Student: The target is S-protein homolog 7 from Arabidopsis thaliana: SKLFPKNQLYFRNSFNRNYDILTVHCKSDKDDLGIHTVARSYVYFFKFGDSIFGDTEIVCTLNHGVSATKYKVTFTAYKESRFVIRFGAIKIWEARDDGIYLTDEDHDAVKMYGW

The starting nanobody is: EVQLVESGGGVVQPGGSLRLSCAASGFTLSDYPMYWYRQAAGIERELIASILVLGFTNYVKSVKGRFTISRDNSENTMYLQMNSLRAEDTGLYYCAKQKDDDDGDYYHGASEMDYWGQGTLVTVSS

Structure prediction before any mutation:
């Protein structure tokens, strides 16, 4: 049943304000994973396998606040490496007041995007 | 079968310390977001701390700096170290596993919890 470990993406609402809801919308070329809302201090996550064609890419749009267009960022949250075989990547995307941070198995949190 | 069993509650004076345990069976605890909640009498359960894969933790403001969440993967157990306890920390403490759904190539953990422990009572009084 577990031929290969699945990749895992986590999206954490790390805003300081109680009512600031994080919205996460991720897509691949084959699937739309839907819109998910994440309350402060919670996560939305999903697990998936890489394509046998080596082309898995997950693009996500994160937004928050009352104006979706002002605090909205679209980015590649995961892209399969063609040159490095890994058994299940883990990526934690963290929405903070000042931007979007990434943590993975190899690295502490790094700010990747601003709002 | 998934089970969560909390232990370690008791009666303690203000300023004291307790360590709670949440023993998990039927799943690997470190594979899921795990949470500690507490519930005072007549109040809804409140989230107080969480631990994610890779060991990331988060705390609500009222406990930050006083409580520490941790886990021991070899024992499949999560802990809550509670220091500098106050009367308002009195309540029933629960651990919870975040729900996930498997739907083929993707499965999702929702913001909902699918398993809860029975709770362990913490009383802070002089």
């Amino acid at each position: 049943s577990k031929l290969f470990p699945k990749n895992q993406l986590y999206f954490r609402n790390s805003f300081n304000r109680n009512y600031d809801i994080l919205t996460v919308h991720c897509k691949s070329d084959k699937d739309d994973l839907g819109i998910h809302t994440v309350a402060r201090s919670y996560v939305y996550f999903f697990k998936f396998g890489d394509s046998i064609f080596g082309d898995t890419e997950i693009v996500c749009t994160l937004n928050h606040g009352v104006s979706a267009t002002k605090y909205k960022v679209t980015f590649t949250a995961y892209k399969e490496s063609r040159f490095v075989i890994r058994f299940g990547a883990i990526k934690i995307w963290e929405a903070r007041d000042d931007g979007i941070y990434l943590t993975d198995e190899d690295h502490d949190a790094v700010k990747m995007y601003g709002w | 079968e998934v089970q969560l069993v909390e232990s370690g509650g008791g009666v303690v004076q203000p300023g004291g310390s307790l360590r709670l345990s949440c023993a998990a069976s039927g799943f690997t605890l470190s594979d899921y977001p795990m949470y500690w909640y507490r519930q005072a009498a007549g109040i809804e359960r409140e989230l107080i701390a969480s631990i994610l894969v890779l060991g990331f933790t988060n705390y609500v403001k009222s406990v930050k700096g006083r409580f520490t969440i941790s886990r021991d993967n070899s024992e499949n157990t999560m802990y809550l170290q509670m220091n500098s306890l106050r009367a308002e920390d009195t309540g029933l403490y629960y651990c919870a596993k975040q729900k996930d759904d498997d739907d083929g190539d993707y499965y999702h953990g929702a913001s909902e919890m699918d398993y809860w422990g029975q709770g362990t009572l913490v009383t802070v009084s002089s």

Tutor: The structures and binding changes all reflect a model's predictions for each variant, not measurements.

Student: With each chain numbered sequentially, does Q98N make this nanobody a better binder?

Tutor: No, it is predicted to be a far worse one. Gln98, in the binder's CDR3, hydrogen-bonds to the backbone of target Val43 and rests against Phe45. With asparagine, no reliable pose emerges. The amide remains, but on a side chain one carbon shorter it probably cannot reach that strand. The starting design stays the baseline.

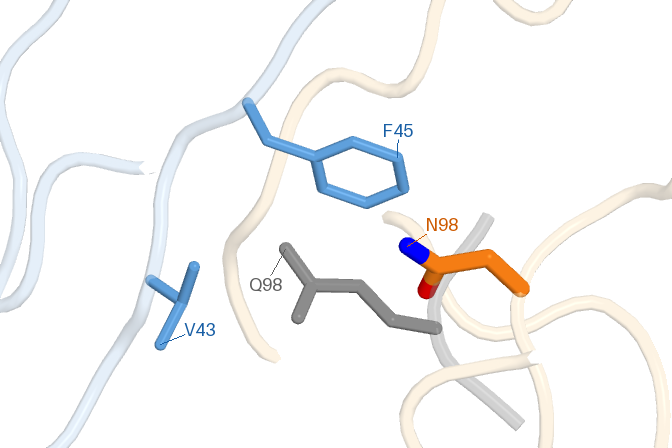
Q98N near target Val43 and Phe45, with the old side chain gray, the new one orange and target residues blue. Only one of the repeated predictions is pictured each time, with dashes for its possible hydrogen bonds; some don't hold up in repeat predictions, and the text doesn't count them.

Student: For P33D, in which direction does binding change?

Tutor: Probably downward, by the prediction. Pro33 in CDR1 lies against the target's Tyr10 and Phe45, and the aspartate variant cannot be placed with confidence. A carboxylate is plausibly a poor neighbor for those aromatic rings, so proline stays.

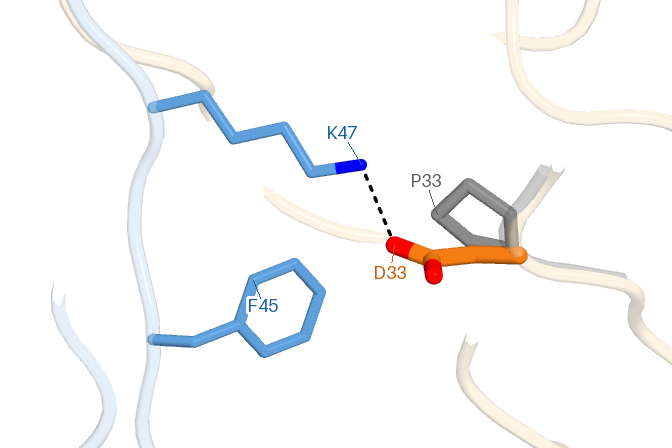
P33D with target Phe45 and Lys47, the old binder laid onto the new pose.

Student: Is F56T expected to enhance or reduce affinity?

Tutor: It is expected to reduce it, with some doubt. Phe56 in CDR2 covers target Ile92 and Thr103, while threonine leaves the pose uncertain. A small polar side chain may be unable to replace the ring's broad nonpolar surface. The baseline holds.

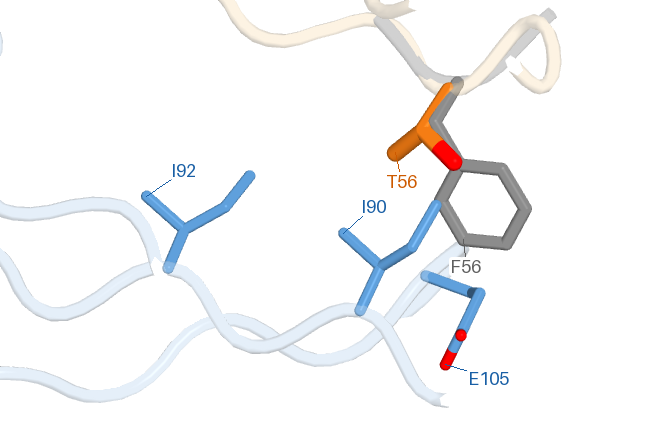
F56T with target Ile90, Ile92 and Glu105, the old binder laid onto the new pose.

Student: Does Y106D make a better binder?

Tutor: Yes, a far better one in the prediction. Tyr106 in CDR3 hydrogen-bonds to target Ser28 and touches Asp31, Leu33 and Phe48. Aspartate keeps the Phe48 contact, forms a salt bridge with target Lys6 and hydrogen-bonds to the backbone of Gly49.

The binder's Tyr107 also gains contacts with target Asp31, Leu33 and Phe46, although binder Gly109 loses its backbone hydrogen bond with target Phe45. The likely benefit is twofold: a charge pairing, and room for the neighboring ring to settle into a largely hydrophobic patch. This becomes the baseline.

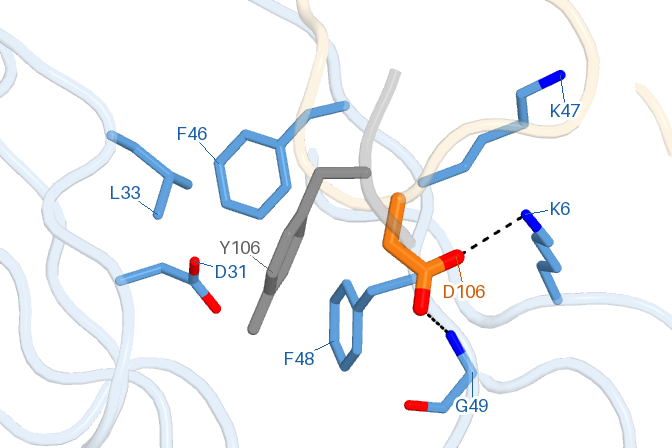
Y106D with target Lys6, Asp31, Leu33, Phe46, Lys47, Phe48 and Gly49.

Student: Which way does binding move with D106W?

Tutor: Sharply downward, as modelled. Tryptophan spreads over target Ser28, Asp31, Leu33, Phe46, Phe48 and Ile58 and hydrogen-bonds to Asp31, but the links to Lys6 and Gly49 disappear and the pose shifts. Framework Tyr37 trades target Ser41 for Tyr42. The big ring may compete with the binder's Tyr107 for the same patch, so touching more surface need not help. Asp106 stays.

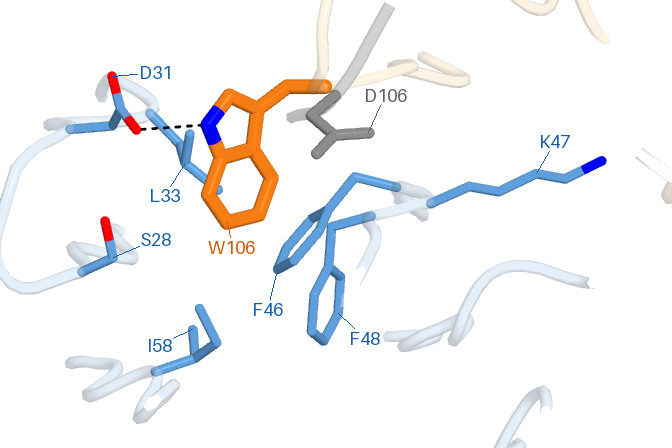
D106W with target Ser28, Asp31, Leu33, Phe46, Phe48 and Ile58.

Student: Are L52F, D103S and D106Y together expected to raise or lower affinity?

Tutor: They are expected to lower it greatly. In the baseline, Leu52 in CDR2 sits against target Tyr10 and Ile92, while Asp103 and Asp106 in CDR3 pair with target Lys47 and Lys6, respectively. The variant has no dependable pose. Undoing Y106D is an obvious suspect, but this step cannot separate that from removing another charge or enlarging residue 52. None is kept.

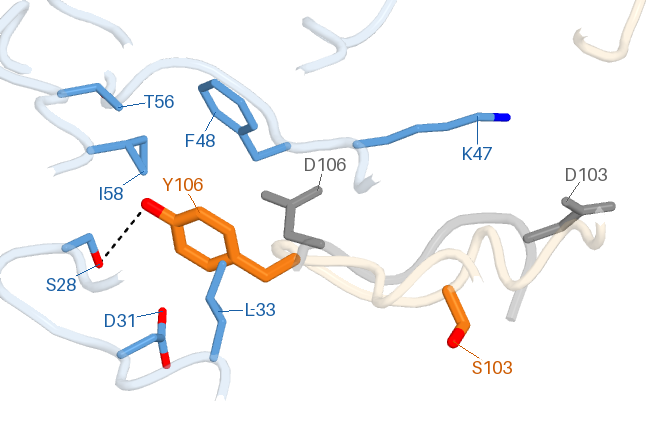
D106Y and D103S with target Ser28, Asp31, Leu33, Lys47 and Phe48.

Student: Do V53I, L54S and Y107F improve the binder?

Tutor: Yes, slightly, according to the prediction. In CDR2, residue 53 moves its contact from target Gln8 to Phe45. Leu54 lies against target Pro5, Gly88 and Ile90, whereas serine only grazes Gln8 and Ile90. In CDR3, Phe107 loses target Ser28 but retains the hydrophobic patch and the backbone hydrogen bond with Lys47, suggesting the tyrosine hydroxyl is dispensable. No single mutation can take the credit, and all three join the baseline.

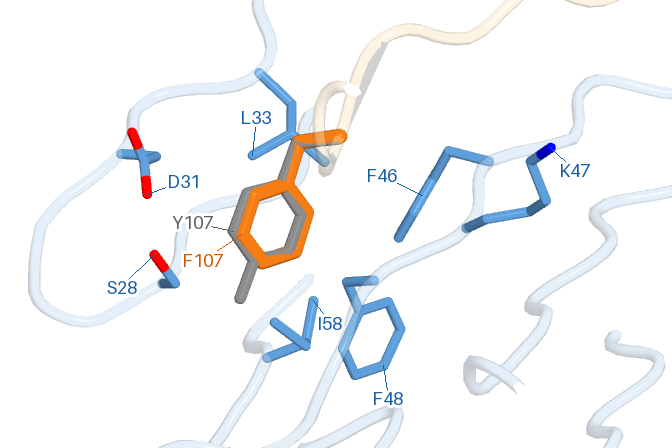
Y107F with target Ser28, Asp31, Leu33, Phe46, Lys47, Phe48 and Ile58.

Student: For S111F, what is the direction of any change?

Tutor: Downward: predicted binding deteriorates. Ser111 in CDR3 hydrogen-bonds to the backbone of target Thr37 and touches Tyr44. Phenylalanine keeps only the Tyr44 contact. A few contacts appear elsewhere, while binder Ile53 leaves target Phe45. The extra bulk apparently cannot make up for the hydroxyl's bond, so serine stays.

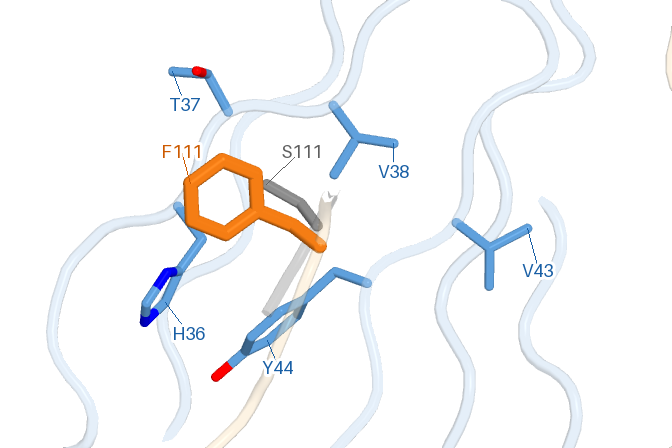
S111F with target His36, Thr37, Val38, Val43 and Tyr44.

Student: Is N58E expected to be affinity-enhancing or affinity-reducing?

Tutor: It is expected to be neither. Asn58 in CDR2 hydrogen-bonds to target Arg12 and touches Ile92. Glutamate keeps the Ile92 contact and makes a salt bridge with Arg12, but it also sits near the target's Glu94. Attraction and repulsion may roughly cancel. The baseline keeps asparagine.

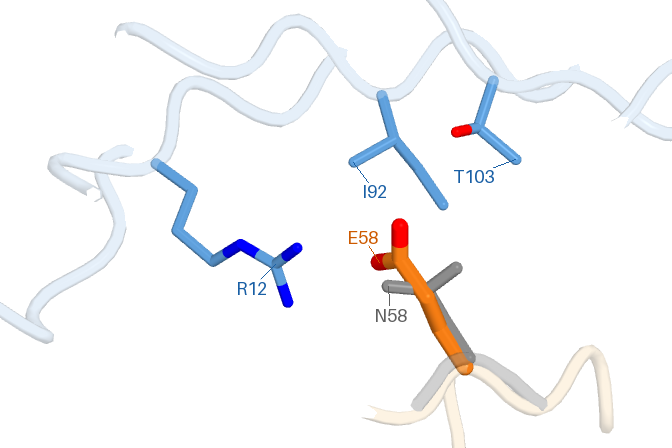
N58E with target Arg12, Ile92 and Thr103.

Student: Does D105K make it a better binder?

Tutor: Yes, it is predicted to be slightly better. Aspartate and lysine at this CDR3 position both merely brush target Lys6, so the contacts do not explain the gain. Lys105 is carried forward.

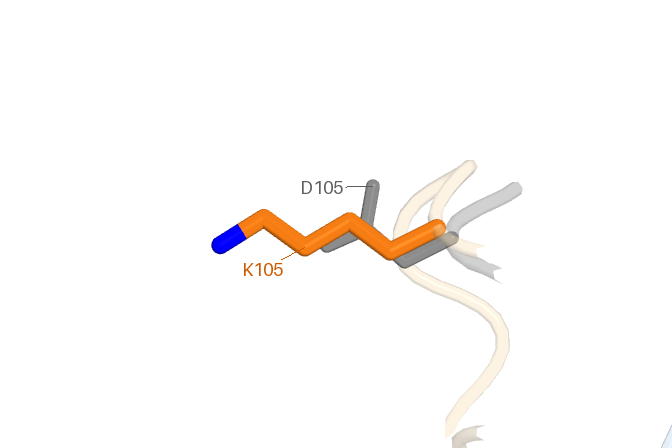
D105K, with no target residue close enough to be drawn.

Student: Which way does binding go with F56M, G104E and M113L?

Tutor: Downward in the prediction. Met56 keeps the ring's contacts with target Ile90, Asp104 and Glu105 but loses Ile92 and Thr103. In CDR3, Glu104 gains a backbone hydrogen bond to target Lys6, and Leu113 meets target Tyr42 as methionine does. The framework gains hydrogen bonds to target Ser41 and Tyr42, while binder Ser111 loses its bond to target Thr37. That loss and the missing ring could both matter, but the mutations arrive together. The baseline is unchanged.

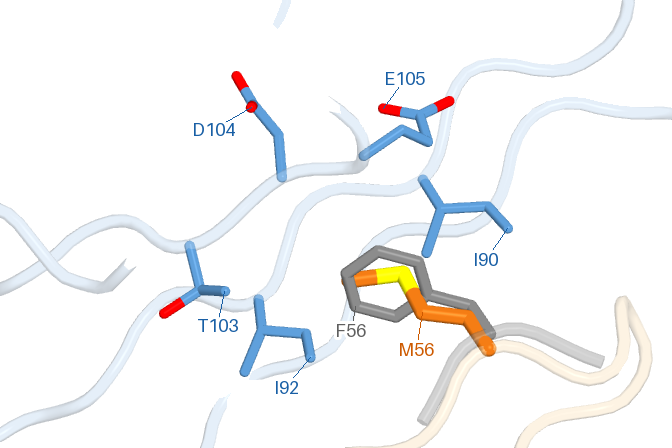
F56M with target Ile90, Ile92, Thr103, Asp104 and Glu105.

Student: Is G104E alone expected to strengthen or weaken binding?

Tutor: Neither: predicted binding is about the same. Binder Gly104 only skims target Lys6, and glutamate again makes the backbone hydrogen bond. Binder Asp31 gains a salt bridge with target Lys2, while binder Phe56 and Met113 lose touch with target Glu105 and Tyr42, respectively. Gains and losses seem to balance, which points to F56M, M113L or the combination in the previous step. Glycine stays.

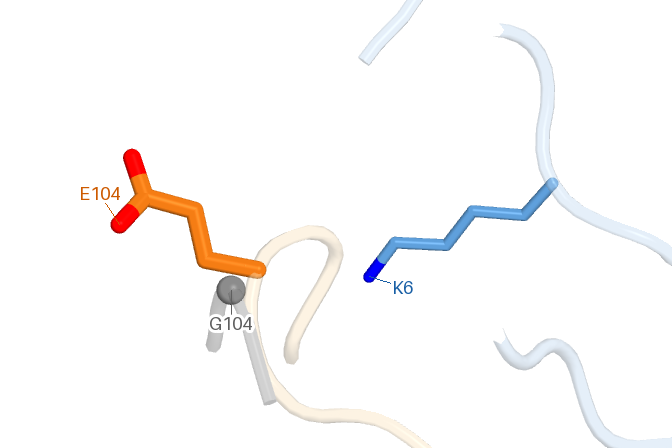
G104E with target Lys6.

Student: Does K99I give a better binder?

Tutor: No, it is predicted to be much the same. Lys99 in CDR3 has no consistent contact with the target, and isoleucine scarcely reaches target Phe45. A hydrophobic side chain presumably offers little where it buries so little. The mutation is not kept.

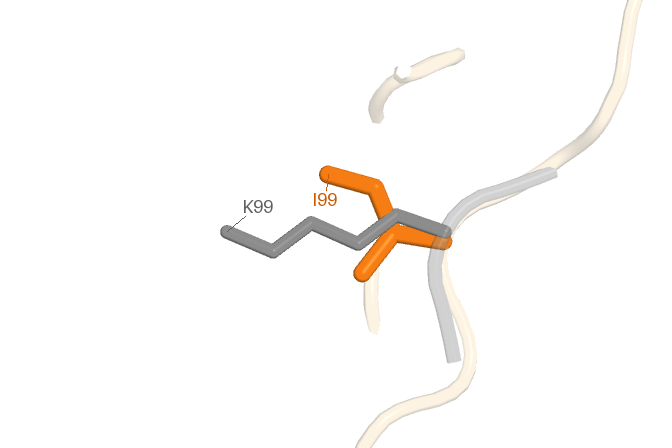
K99I, with no target residue near enough to be shown.

Student: For P33I, Y59D and D100N, in which direction does binding change?

Tutor: Steeply downward, as computed. In the baseline, Pro33 rests on target Tyr10 and Phe45, Tyr59 in CDR2 lightly touches target Arg12, and Asp100 in CDR3 contacts target Phe45 and pairs with Lys47. The variant yields no trustworthy pose. Losing the proline's fit or that salt bridge could be responsible, but neither is isolated here. All three are dropped.

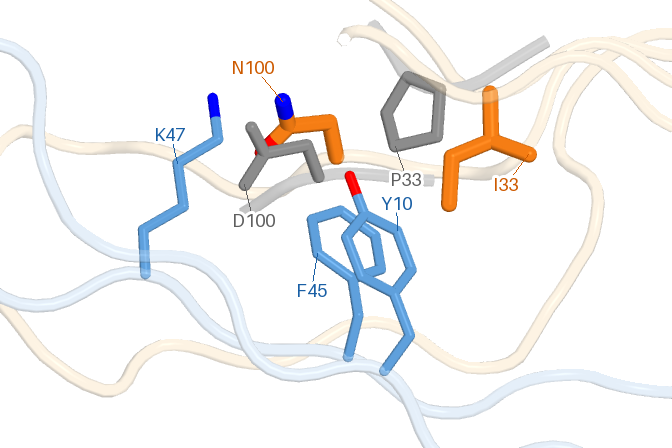
P33I and D100N with target Tyr10, Phe45 and Lys47.

Student: Is S111L expected to enhance or reduce affinity?

Tutor: It is expected to reduce it greatly. Leucine has no hydroxyl to offer the backbone of target Thr37, and the model finds no convincing pose. Together with S111F, this suggests the site beside target Tyr44 suits a small hydrogen-bonding residue, though the contacts do not show why leucine fares worse than phenylalanine. Serine stays.

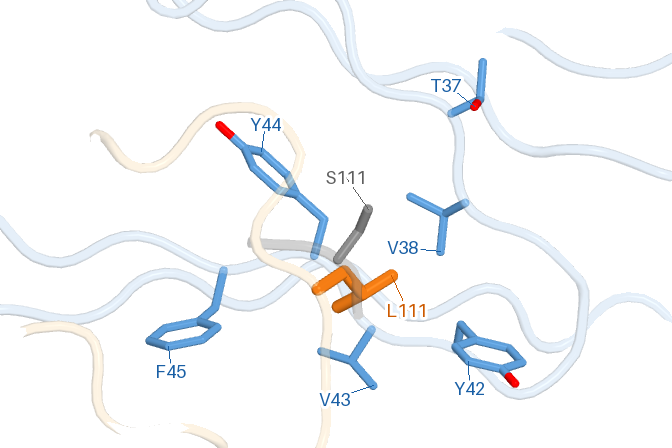
S111L with target Thr37, Val38, Tyr42, Val43, Tyr44 and Phe45.

Student: Which design is best overall?

Tutor: The one carrying V53I, L54S, D105K, Y106D and Y107F. It is predicted to bind far better than the start, with a confidently modelled interface. Its sequence is: EVQLVESGGGVVQPGGSLRLSCAASGFTLSDYPMYWYRQAAGIERELIASILISGFTNYVKSVKGRFTISRDNSENTMYLQMNSLRAEDTGLYYCAKQKDDDDGKDFHGASEMDYWGQGTLVTVSS

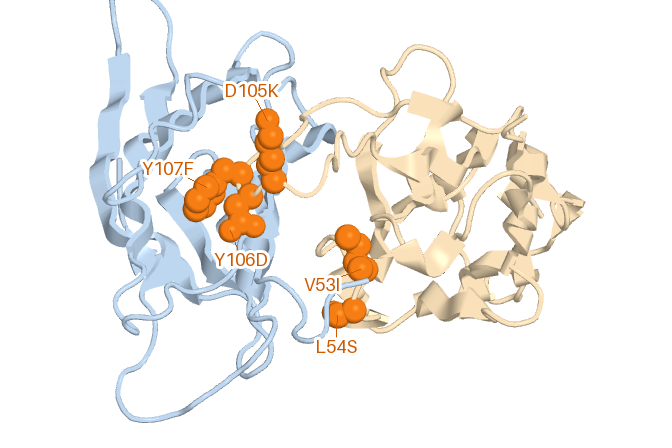
The whole final complex, with the target pale blue, the binder pale orange and side chains that differ from the start as orange spheres.

Student: What does this target want from a binder?

Tutor: The predictions favor a CDR3 that runs along the target strand from Val43 to Phe48, with binder Phe107 and Ala110 making backbone hydrogen bonds to target Lys47 and Phe45. The clearest gain comes from aspartate at binder position 106, facing target Lys6 and Gly49, beside an aromatic ring at 107 that covers target Leu33, Phe46, Phe48 and Ile58. They also favor glutamine's reach at 98 and a small hydroxyl-bearing residue at 111, each bonding to target backbone.

With less certainty, they favor proline at 33 against target Tyr10 and Phe45, and phenylalanine at 56 over target Ile90 and Ile92. Binder Leu52 adds nonpolar contact, and Asp100 and Asp102 pair with target Lys47, though none of these is tested alone.

The predictions argue against large aromatics at 106, bulky hydrophobic residues at 111, a shorter amide at 98 and, probably, an acid at 33 or a small polar residue at 56. An added salt bridge near a like charge, as at 58, brings no predicted benefit.